Client: An exposed leucine sits on a helix of the ribosome maturation factor RimP, beside the open edge of a sheet. How does this 63-residue minibinder approach that site?

The target sequence is: MAHPPLEPIEALASATAQSLGFLMESVVLHSHRAPQALIVAVRKGDGSDVNLDDCASFSQAFGEALETGELLTGAYVLEITSPGLGDVLQQDRDFRSFRGFPVCVRQRDAKGGEIQREGTLLGRDADAVELNLRGRIQRIPRSDVLEVRLTSPSA

The starting binder is: MKENEIEIRIRLHKFTEFTLRFRKDKKGKWHLIEAEQNSAGGEEVEEQFRRAVAWAEKWARSR

Co-folded model of the target and the binder:
């Protein structure tokens, strides 16, 4: 396969985003993967994170444009994603939605430093974030929590 | 994945992913052949996935 031209693909992604009121953050083409993968990160026009409907709209328009222009040949993956910290849990809904998922909690320790704890998310109430850490329940006061992030499952 | 297939992957969070795979038949018509929800979530996430499948089927048919 000839080397796919990134510049036309990137221009097309930018034009598609603009026409739909989105901001195109990045385009990455992994042309040596089988199948090749085109990863596009977009935000809403106001800079906030896209939702599913936004991603579907962009995918539909951009996928159509890619096929019409024949800029990629053969099999490919088009991945549409939100940039930034889409794996950070912030709202109460996030803590309900990802119960049972592996997370990493960054927290302030008693000496003013930072420590990290990894475990299975049990939830968050008004007072604390709760983890299952290898079968032990740990409650981390919300005032000590700096960040809760989804992680990869342990091997 | 076969040469006549494309996959659209939507990632809302690091481990929240919807995958839609399409195949072009010998007559040039597109078919949605696989739809997968790779996320834990409540009714809202499941409803969003159902909407994604619905537009994917409509999009493929319009090809």
């Amino acid at each position: 396969m000839a080397h796919p031209p990134l510049e036309p693909i990137e221009a097309l992604a930018s034009a598609t985003a603009q026409s739909l009121g989105f901001l195109m953050e990045s385009v990455v083409l992994h042309s040596h993967r089988a199948p090749q993968a085109l990863i596009v990160a977009v935000r809403k026009g106001d800079g906030s994170d896209v939702n599913l409907d936004d991603c579907a709209s962009f995918s539909q328009a951009f996928g159509e444009a890619l096929e019409t222009g024949e800029l990629l040949t053969g099999a490919y993956v088009l991945e549409i994603t939100s940039p930034g910290l889409g794996d950070v849990l912030q709202q109460d809904r996030d803590f309900r939605s990802f119960r049972g998922f592996p997370v990493c909690v960054r927290q302030r320790d008693a000496k003013g430093g930072e420590i990290q704890r990894e475990g299975t998310l049990l939830g968050r109430d008004a007072d604390a974030v709760e983890l299952n850490l290898r079968g032990r329940i740990q409650r981390i006061p919300r005032s000590d929590v700096l960040e809760v992030r989804l992680t990869s499952p342990s091997a | 994945m076969k040469e006549n297939e494309i996959e659209i992957r939507i990632r809302l969070h690091k481990f929240t992913e919807f995958t839609l795979r399409f195949r072009k038949d010998k007559k040039g018509k597109w078919h949605l052949i696989e739809a997968e929800q790779n996320s834990a979530g409540g009714e809202e996430v499941e409803e969003q996935f159902r909407r994604a499948v619905a537009w994917a089927e409509k999009w493929a048919r319009s090809r």

Consultant: Its first strand pairs with the backbone of target Tyr76, Leu78 and Ile80, while binder Ile10, Leu12, Phe18 and Gln48 gather around that leucine, Leu52. All structures and outcomes here come from computed predictions, so real binding may differ.

Client: Each step makes replacements in the binder and is compared with the running best. What does Lys14Glu do?

Consultant: It is predicted to be neutral and is not kept. The loop lysine rests against target Asp87, which glutamate only grazes. Reversing the charge beside an acid might look costly, but this contact apparently contributes little.

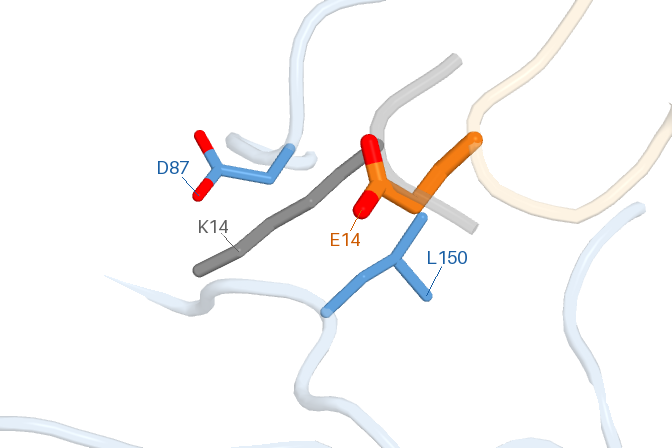
Lys14Glu near target Asp87 and Leu150, with the old side chain gray, the new one orange and target residues blue. The close-ups each come from a single predicted structure, whose polar contacts are dashed; the text goes by what most predictions agree on, which may be fewer bonds.

Client: What about Lys2Asp, in the opening loop?

Consultant: It ranks about level, so the starting design stays. Either side chain merely brushes target Ala75, which suggests that charge matters little here.

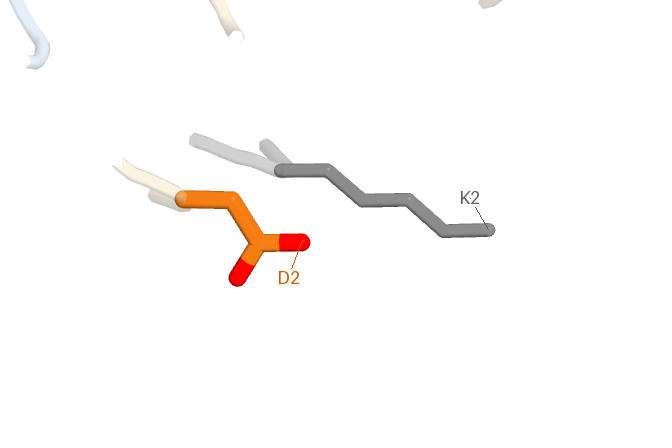
Lys2Asp, with no target residue close enough to draw.

Client: And Glu44Asp, in the helix?

Consultant: This is predicted to be harmless, though it is not adopted. Glutamate skims target Arg93, whereas the shorter aspartate keeps the negative charge and lies against target Ser97. Either acid seems acceptable.

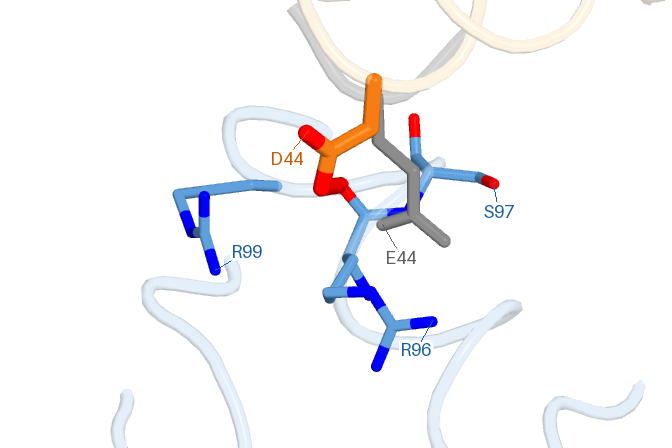
Glu44Asp near target Arg96, Ser97 and Arg99, with the old binder laid onto the new pose.

Client: How does Arg11Trp fare in the first strand?

Consultant: It is predicted to impair binding and is dropped. Tryptophan preserves the backbone pairing with target Ile80 and hydrogen-bonds to target Glu79, but gives up arginine's salt bridge to that acid and a hydrogen bond to target Thr81. The ring's packing probably fails to repay those polar losses.

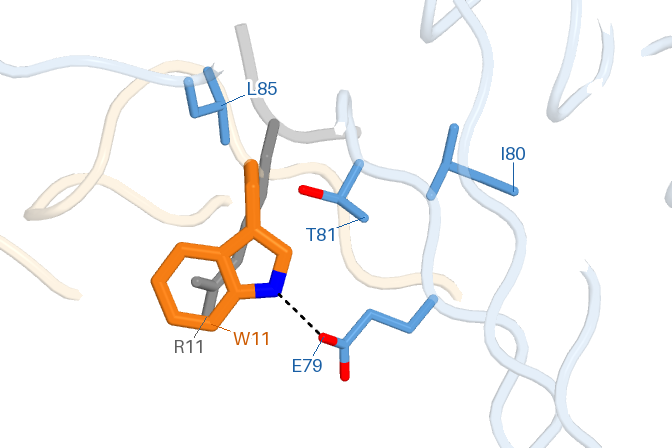
Arg11Trp among target Glu79, Ile80, Thr81 and Leu85.

Client: What happens with Lys2Glu/Glu34Lys/Ala40Gly?

Consultant: The combination ranks higher and becomes the running best. Position 2 still only brushes target Ala75, and position 34, in the third strand, has no lasting target contact either way. In a loop, Ala40 leans on target Phe101, while glycine lightly touches target Pro102 and Pro153.

Binder His13 and Thr16 now reach that phenylalanine, and binder Gly42 gains a backbone hydrogen bond to target Gly100. Glycine's flexibility may let the loop settle, but no single replacement can take the credit.

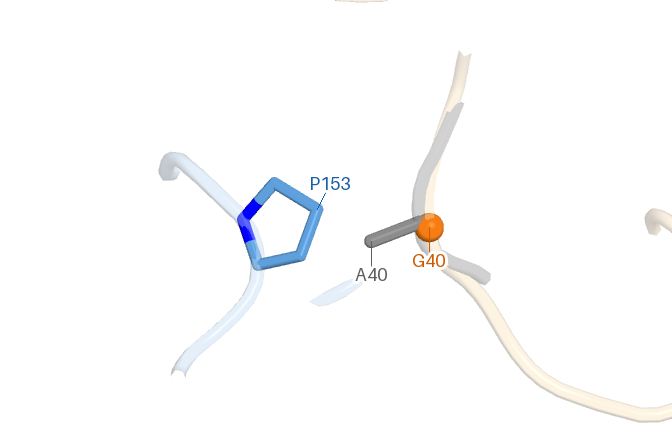
Ala40Gly beside target Pro153, with the old binder laid onto the new pose.

Client: What is the effect of Gln37Met?

Consultant: The prediction is neutral, and glutamine stays. Neither the amide nor the hydrophobic methionine steadily engages the target from this third-strand position.

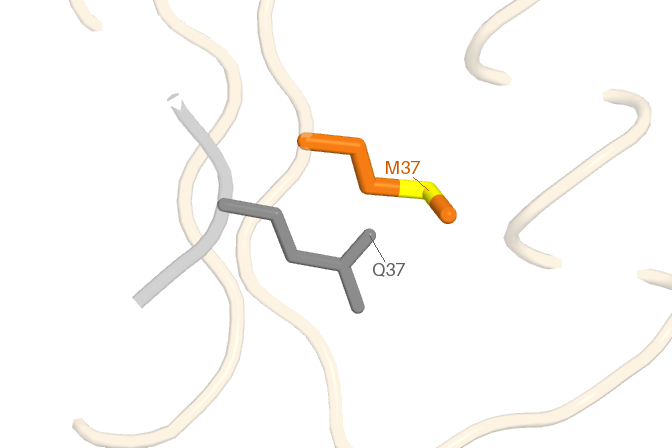
Gln37Met, with no target residue within drawing distance.

Client: How about Glu5Gly/Leu12Lys/Glu44Gln?

Consultant: This step is predicted to be deleterious and is discarded. In the first strand, Gly5 exchanges glancing contacts for a backbone hydrogen bond to target Tyr76. Lys12 keeps leucine's contacts with target Asn51 and Leu52 and adds target Phe98, bringing a charge into largely hydrophobic surroundings. Gln44 loses glutamate's contact with target Arg99. Burying a charge, removing an acid or loosening a strand with glycine could each be responsible.

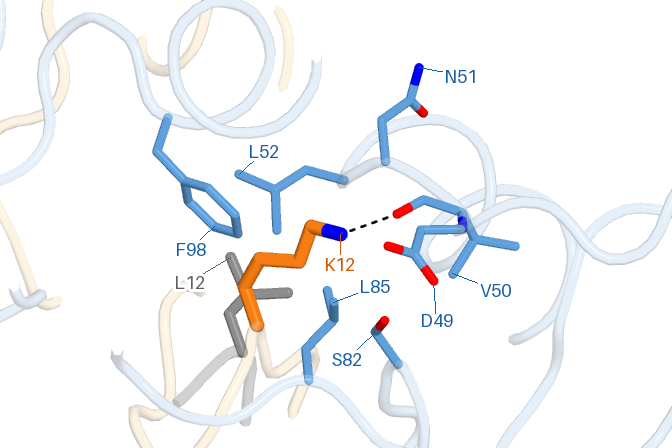
Leu12Lys with nearby target residues including Asn51, Leu52 and Phe98.

Client: And Ile6Met/Trp55Phe/Trp59Phe?

Consultant: It ranks lower, so the running best holds. Methionine meets target Tyr76 just as the strand's isoleucine does. In the helix, position 55 shifts from target Ser59 and Gln60 to Ala56. Phe59 lies against target Gln60, Gly63 and Glu64, but lacks the ring NH with which tryptophan hydrogen-bonds to that glutamate. This partly polar surface may suit tryptophan better, although the effects are not separated.

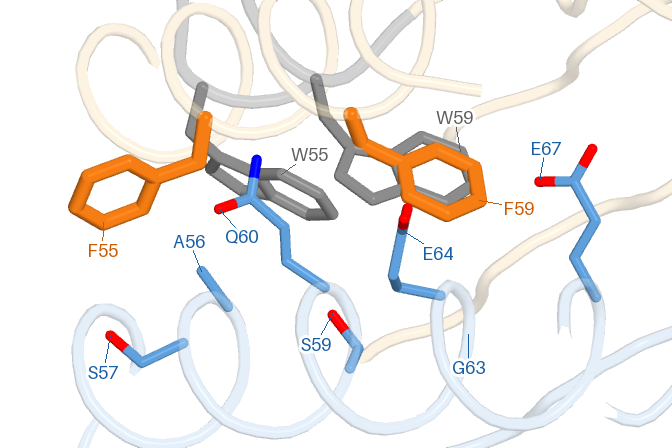
Trp55Phe and Trp59Phe facing target residues including Ala56, Ser59, Gln60 and Glu64.

Client: Where does Ile6Tyr/Arg9Lys/Trp59His land?

Consultant: Far lower in the ranking, and it is set aside. Tyr6 hardly reaches target Tyr76, against which isoleucine sits snugly, and binder Glu3 loses its backbone bond to target Ala75. Lys9 preserves arginine's contacts along the target strand. The smaller His59 hydrogen-bonds to target Gln60 instead of Glu64. Fraying at the start of the strand is one plausible cause, and the changed helix contact is another.

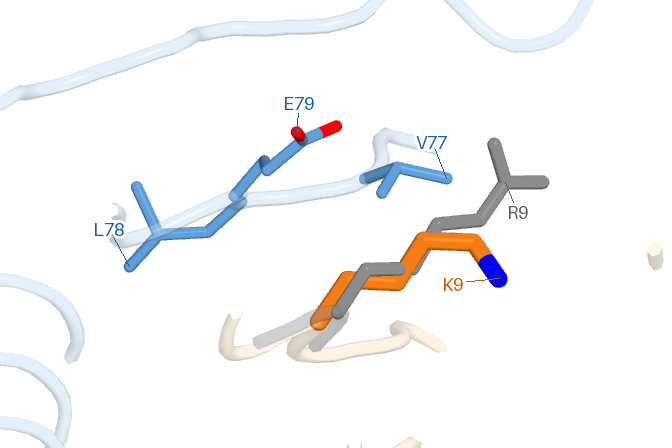
Arg9Lys alongside target Val77, Leu78 and Glu79.

Client: What does Val45Ala do in the helix?

Consultant: It is predicted to be beneficial and is carried forward. Valine presses on target Gly100 and Phe101, while alanine has no steady target contact. Elsewhere some contacts disappear, but binder Ala52 reaches target Leu52 and binder Arg63 forms a salt bridge with target Glu67. Removing bulk may let the helix seat more comfortably, and alanine also favors helical structure more than valine does.

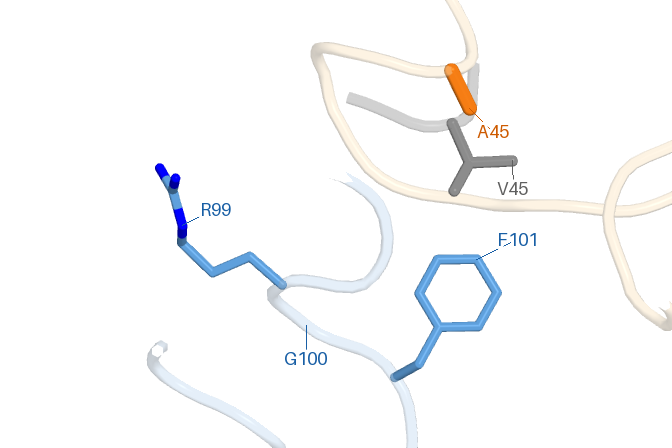
Val45Ala near target Arg99, Gly100 and Phe101.

Client: And Glu44Leu, next door?

Consultant: That is predicted to be strongly harmful, so glutamate remains. Leucine trades a light touch on target Ser97 for packing against target Arg99, and the distant binder Trp59 loses its hold on target Glu64. Since aspartate is tolerated and glutamine appears in a lower-ranking combination, this arginine-rich patch seems to prefer an acid.

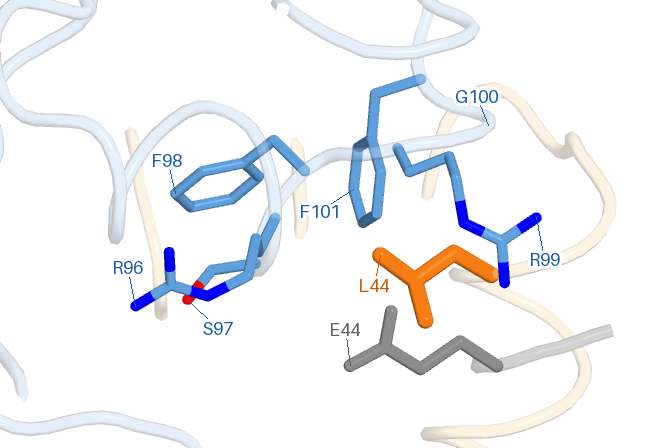
Glu44Leu beside the target stretch from Arg96 to Phe101.

Client: How does Asn38Glu compare?

Consultant: It ranks about the same and is not retained. This loop position makes no persistent target contact before or after, so the added charge has no evident partner.

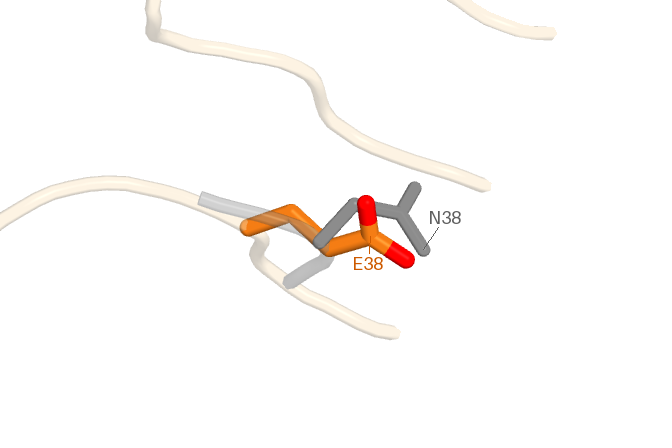
Asn38Glu, with no target residue near enough to show.

Client: What about Glu5Lys?

Consultant: It is predicted to impair binding severely and is rejected. Glutamate only skirts target Gly74, Ala75 and Tyr76, yet with lysine the binder cannot be placed reliably on the target. Those faint contacts do not explain so large an effect.

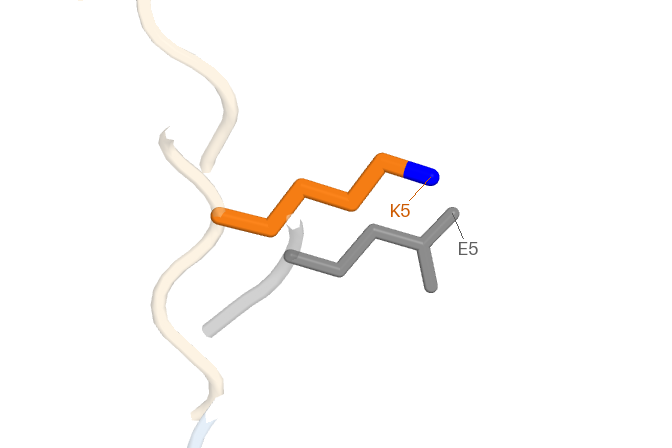
Glu5Lys, with no target residue close enough to appear.

Client: What comes of Glu3Leu/Leu12Tyr/Trp59Val?

Consultant: It ranks far lower and is not kept. In the running best, Glu3 bonds to the backbone of target Ala75, Leu12 rests on target Asn51, and Trp59 covers target Gln60 and Glu64. The variant has no trustworthy pose, so its contacts are unknown. Tyrosine might crowd position 12, or valine might be too small at 59, but both ideas are conjecture.

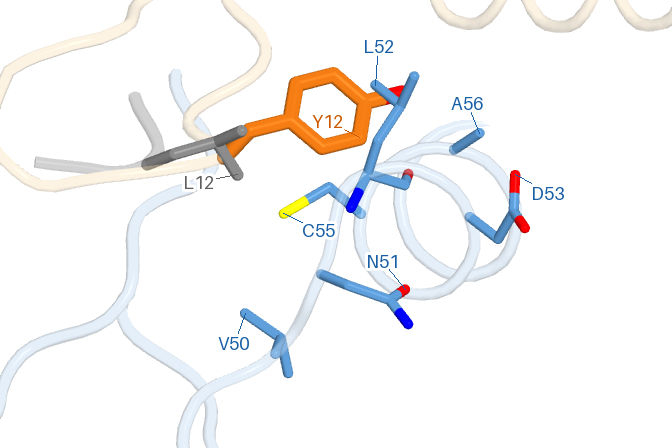
Leu12Tyr near target Asn51, Leu52 and Cys55, with the variant laid onto the earlier design's pose.

Client: And His13Asn, at the end of the first strand?

Consultant: This replacement is predicted to improve binding and joins the running best. Histidine lies against target Phe98, whereas asparagine nestles by target Gly86, Asp87 and Leu150. Binder Lys14 gains target Thr151, binder Phe15 exchanges target Ser152 for Pro102, and binder Glu44 hydrogen-bonds to target Ser97. The smaller polar side chain may allow the adjoining loop a closer fit.

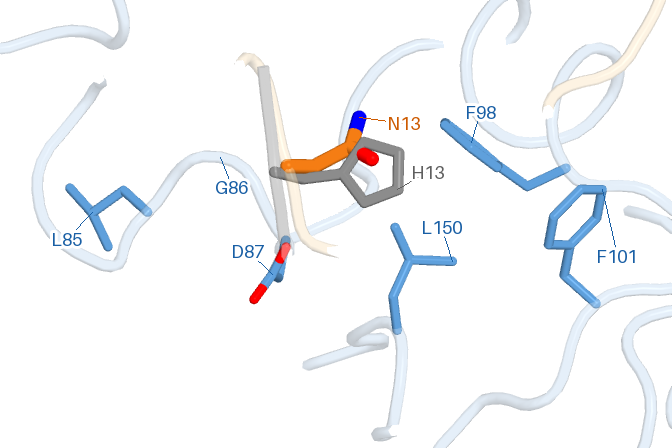
His13Asn among target residues including Gly86, Asp87, Phe98 and Leu150.

Client: How does Glu2Arg/Lys14Gln/Phe18Asn do?

Consultant: Together they are predicted to be neutral, leaving the running best unchanged. Position 2 again just grazes target Ala75. Gln14 swaps lysine's salt bridge with target Asp87 for a hydrogen bond. In the second strand, Asn18 gives up most of phenylalanine's contact with target Leu52. Gains elsewhere, including a salt bridge from binder Arg9 to target Glu79, may offset that loss.

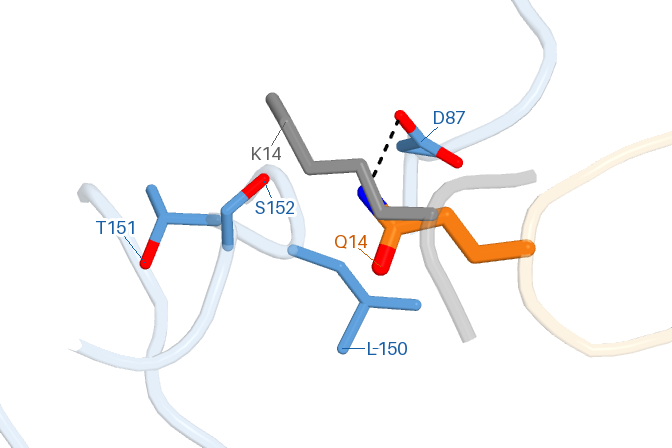
Lys14Gln near target Asp87, Leu150, Thr151 and Ser152.

Client: Which design is best overall?

Consultant: The one carrying Lys2Glu/His13Asn/Glu34Lys/Ala40Gly/Val45Ala. It ranks far higher than the start, and its interface is predicted with confidence.

Its sequence is: MEENEIEIRIRLNKFTEFTLRFRKDKKGKWHLIKAEQNSGGGEEAEEQFRRAVAWAEKWARSR

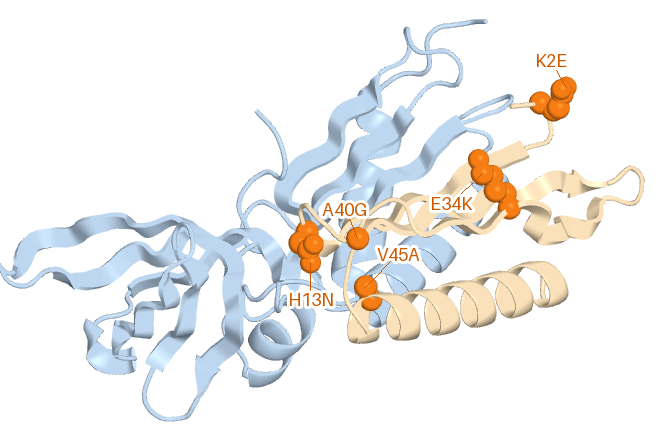
The whole final complex, with the target pale blue, the binder pale orange and side chains that differ from the start as orange spheres.

Client: So what does this target want from a binder?

Consultant: The predictions favor a strand that extends the target's sheet, with binder positions 7, 9 and 11 pairing to target Tyr76, Leu78 and Ile80. Aliphatic side chains at binder 6, 8, 10 and 12 cover the surface from target Tyr76 to Leu52, and arginine is preferred to tryptophan at 11. A small polar asparagine suits binder 13, while binder Phe15 fits among target Phe101, Pro102 and Leu150.

Along the binder helix, they favor an acid at 44, alanine over valine at 45, and probably tryptophans at 55 and 59, which offer both packing and hydrogen bonds to target Gln60 and Glu64. Binder positions 2, 14, 37 and 38 appear tolerant.

The clearest things to avoid in the binder are lysine at 5 and leucine at 44. Charged or bulky residues at 12 and smaller ones at 55 and 59 also look risky, though that evidence comes only from combined replacements.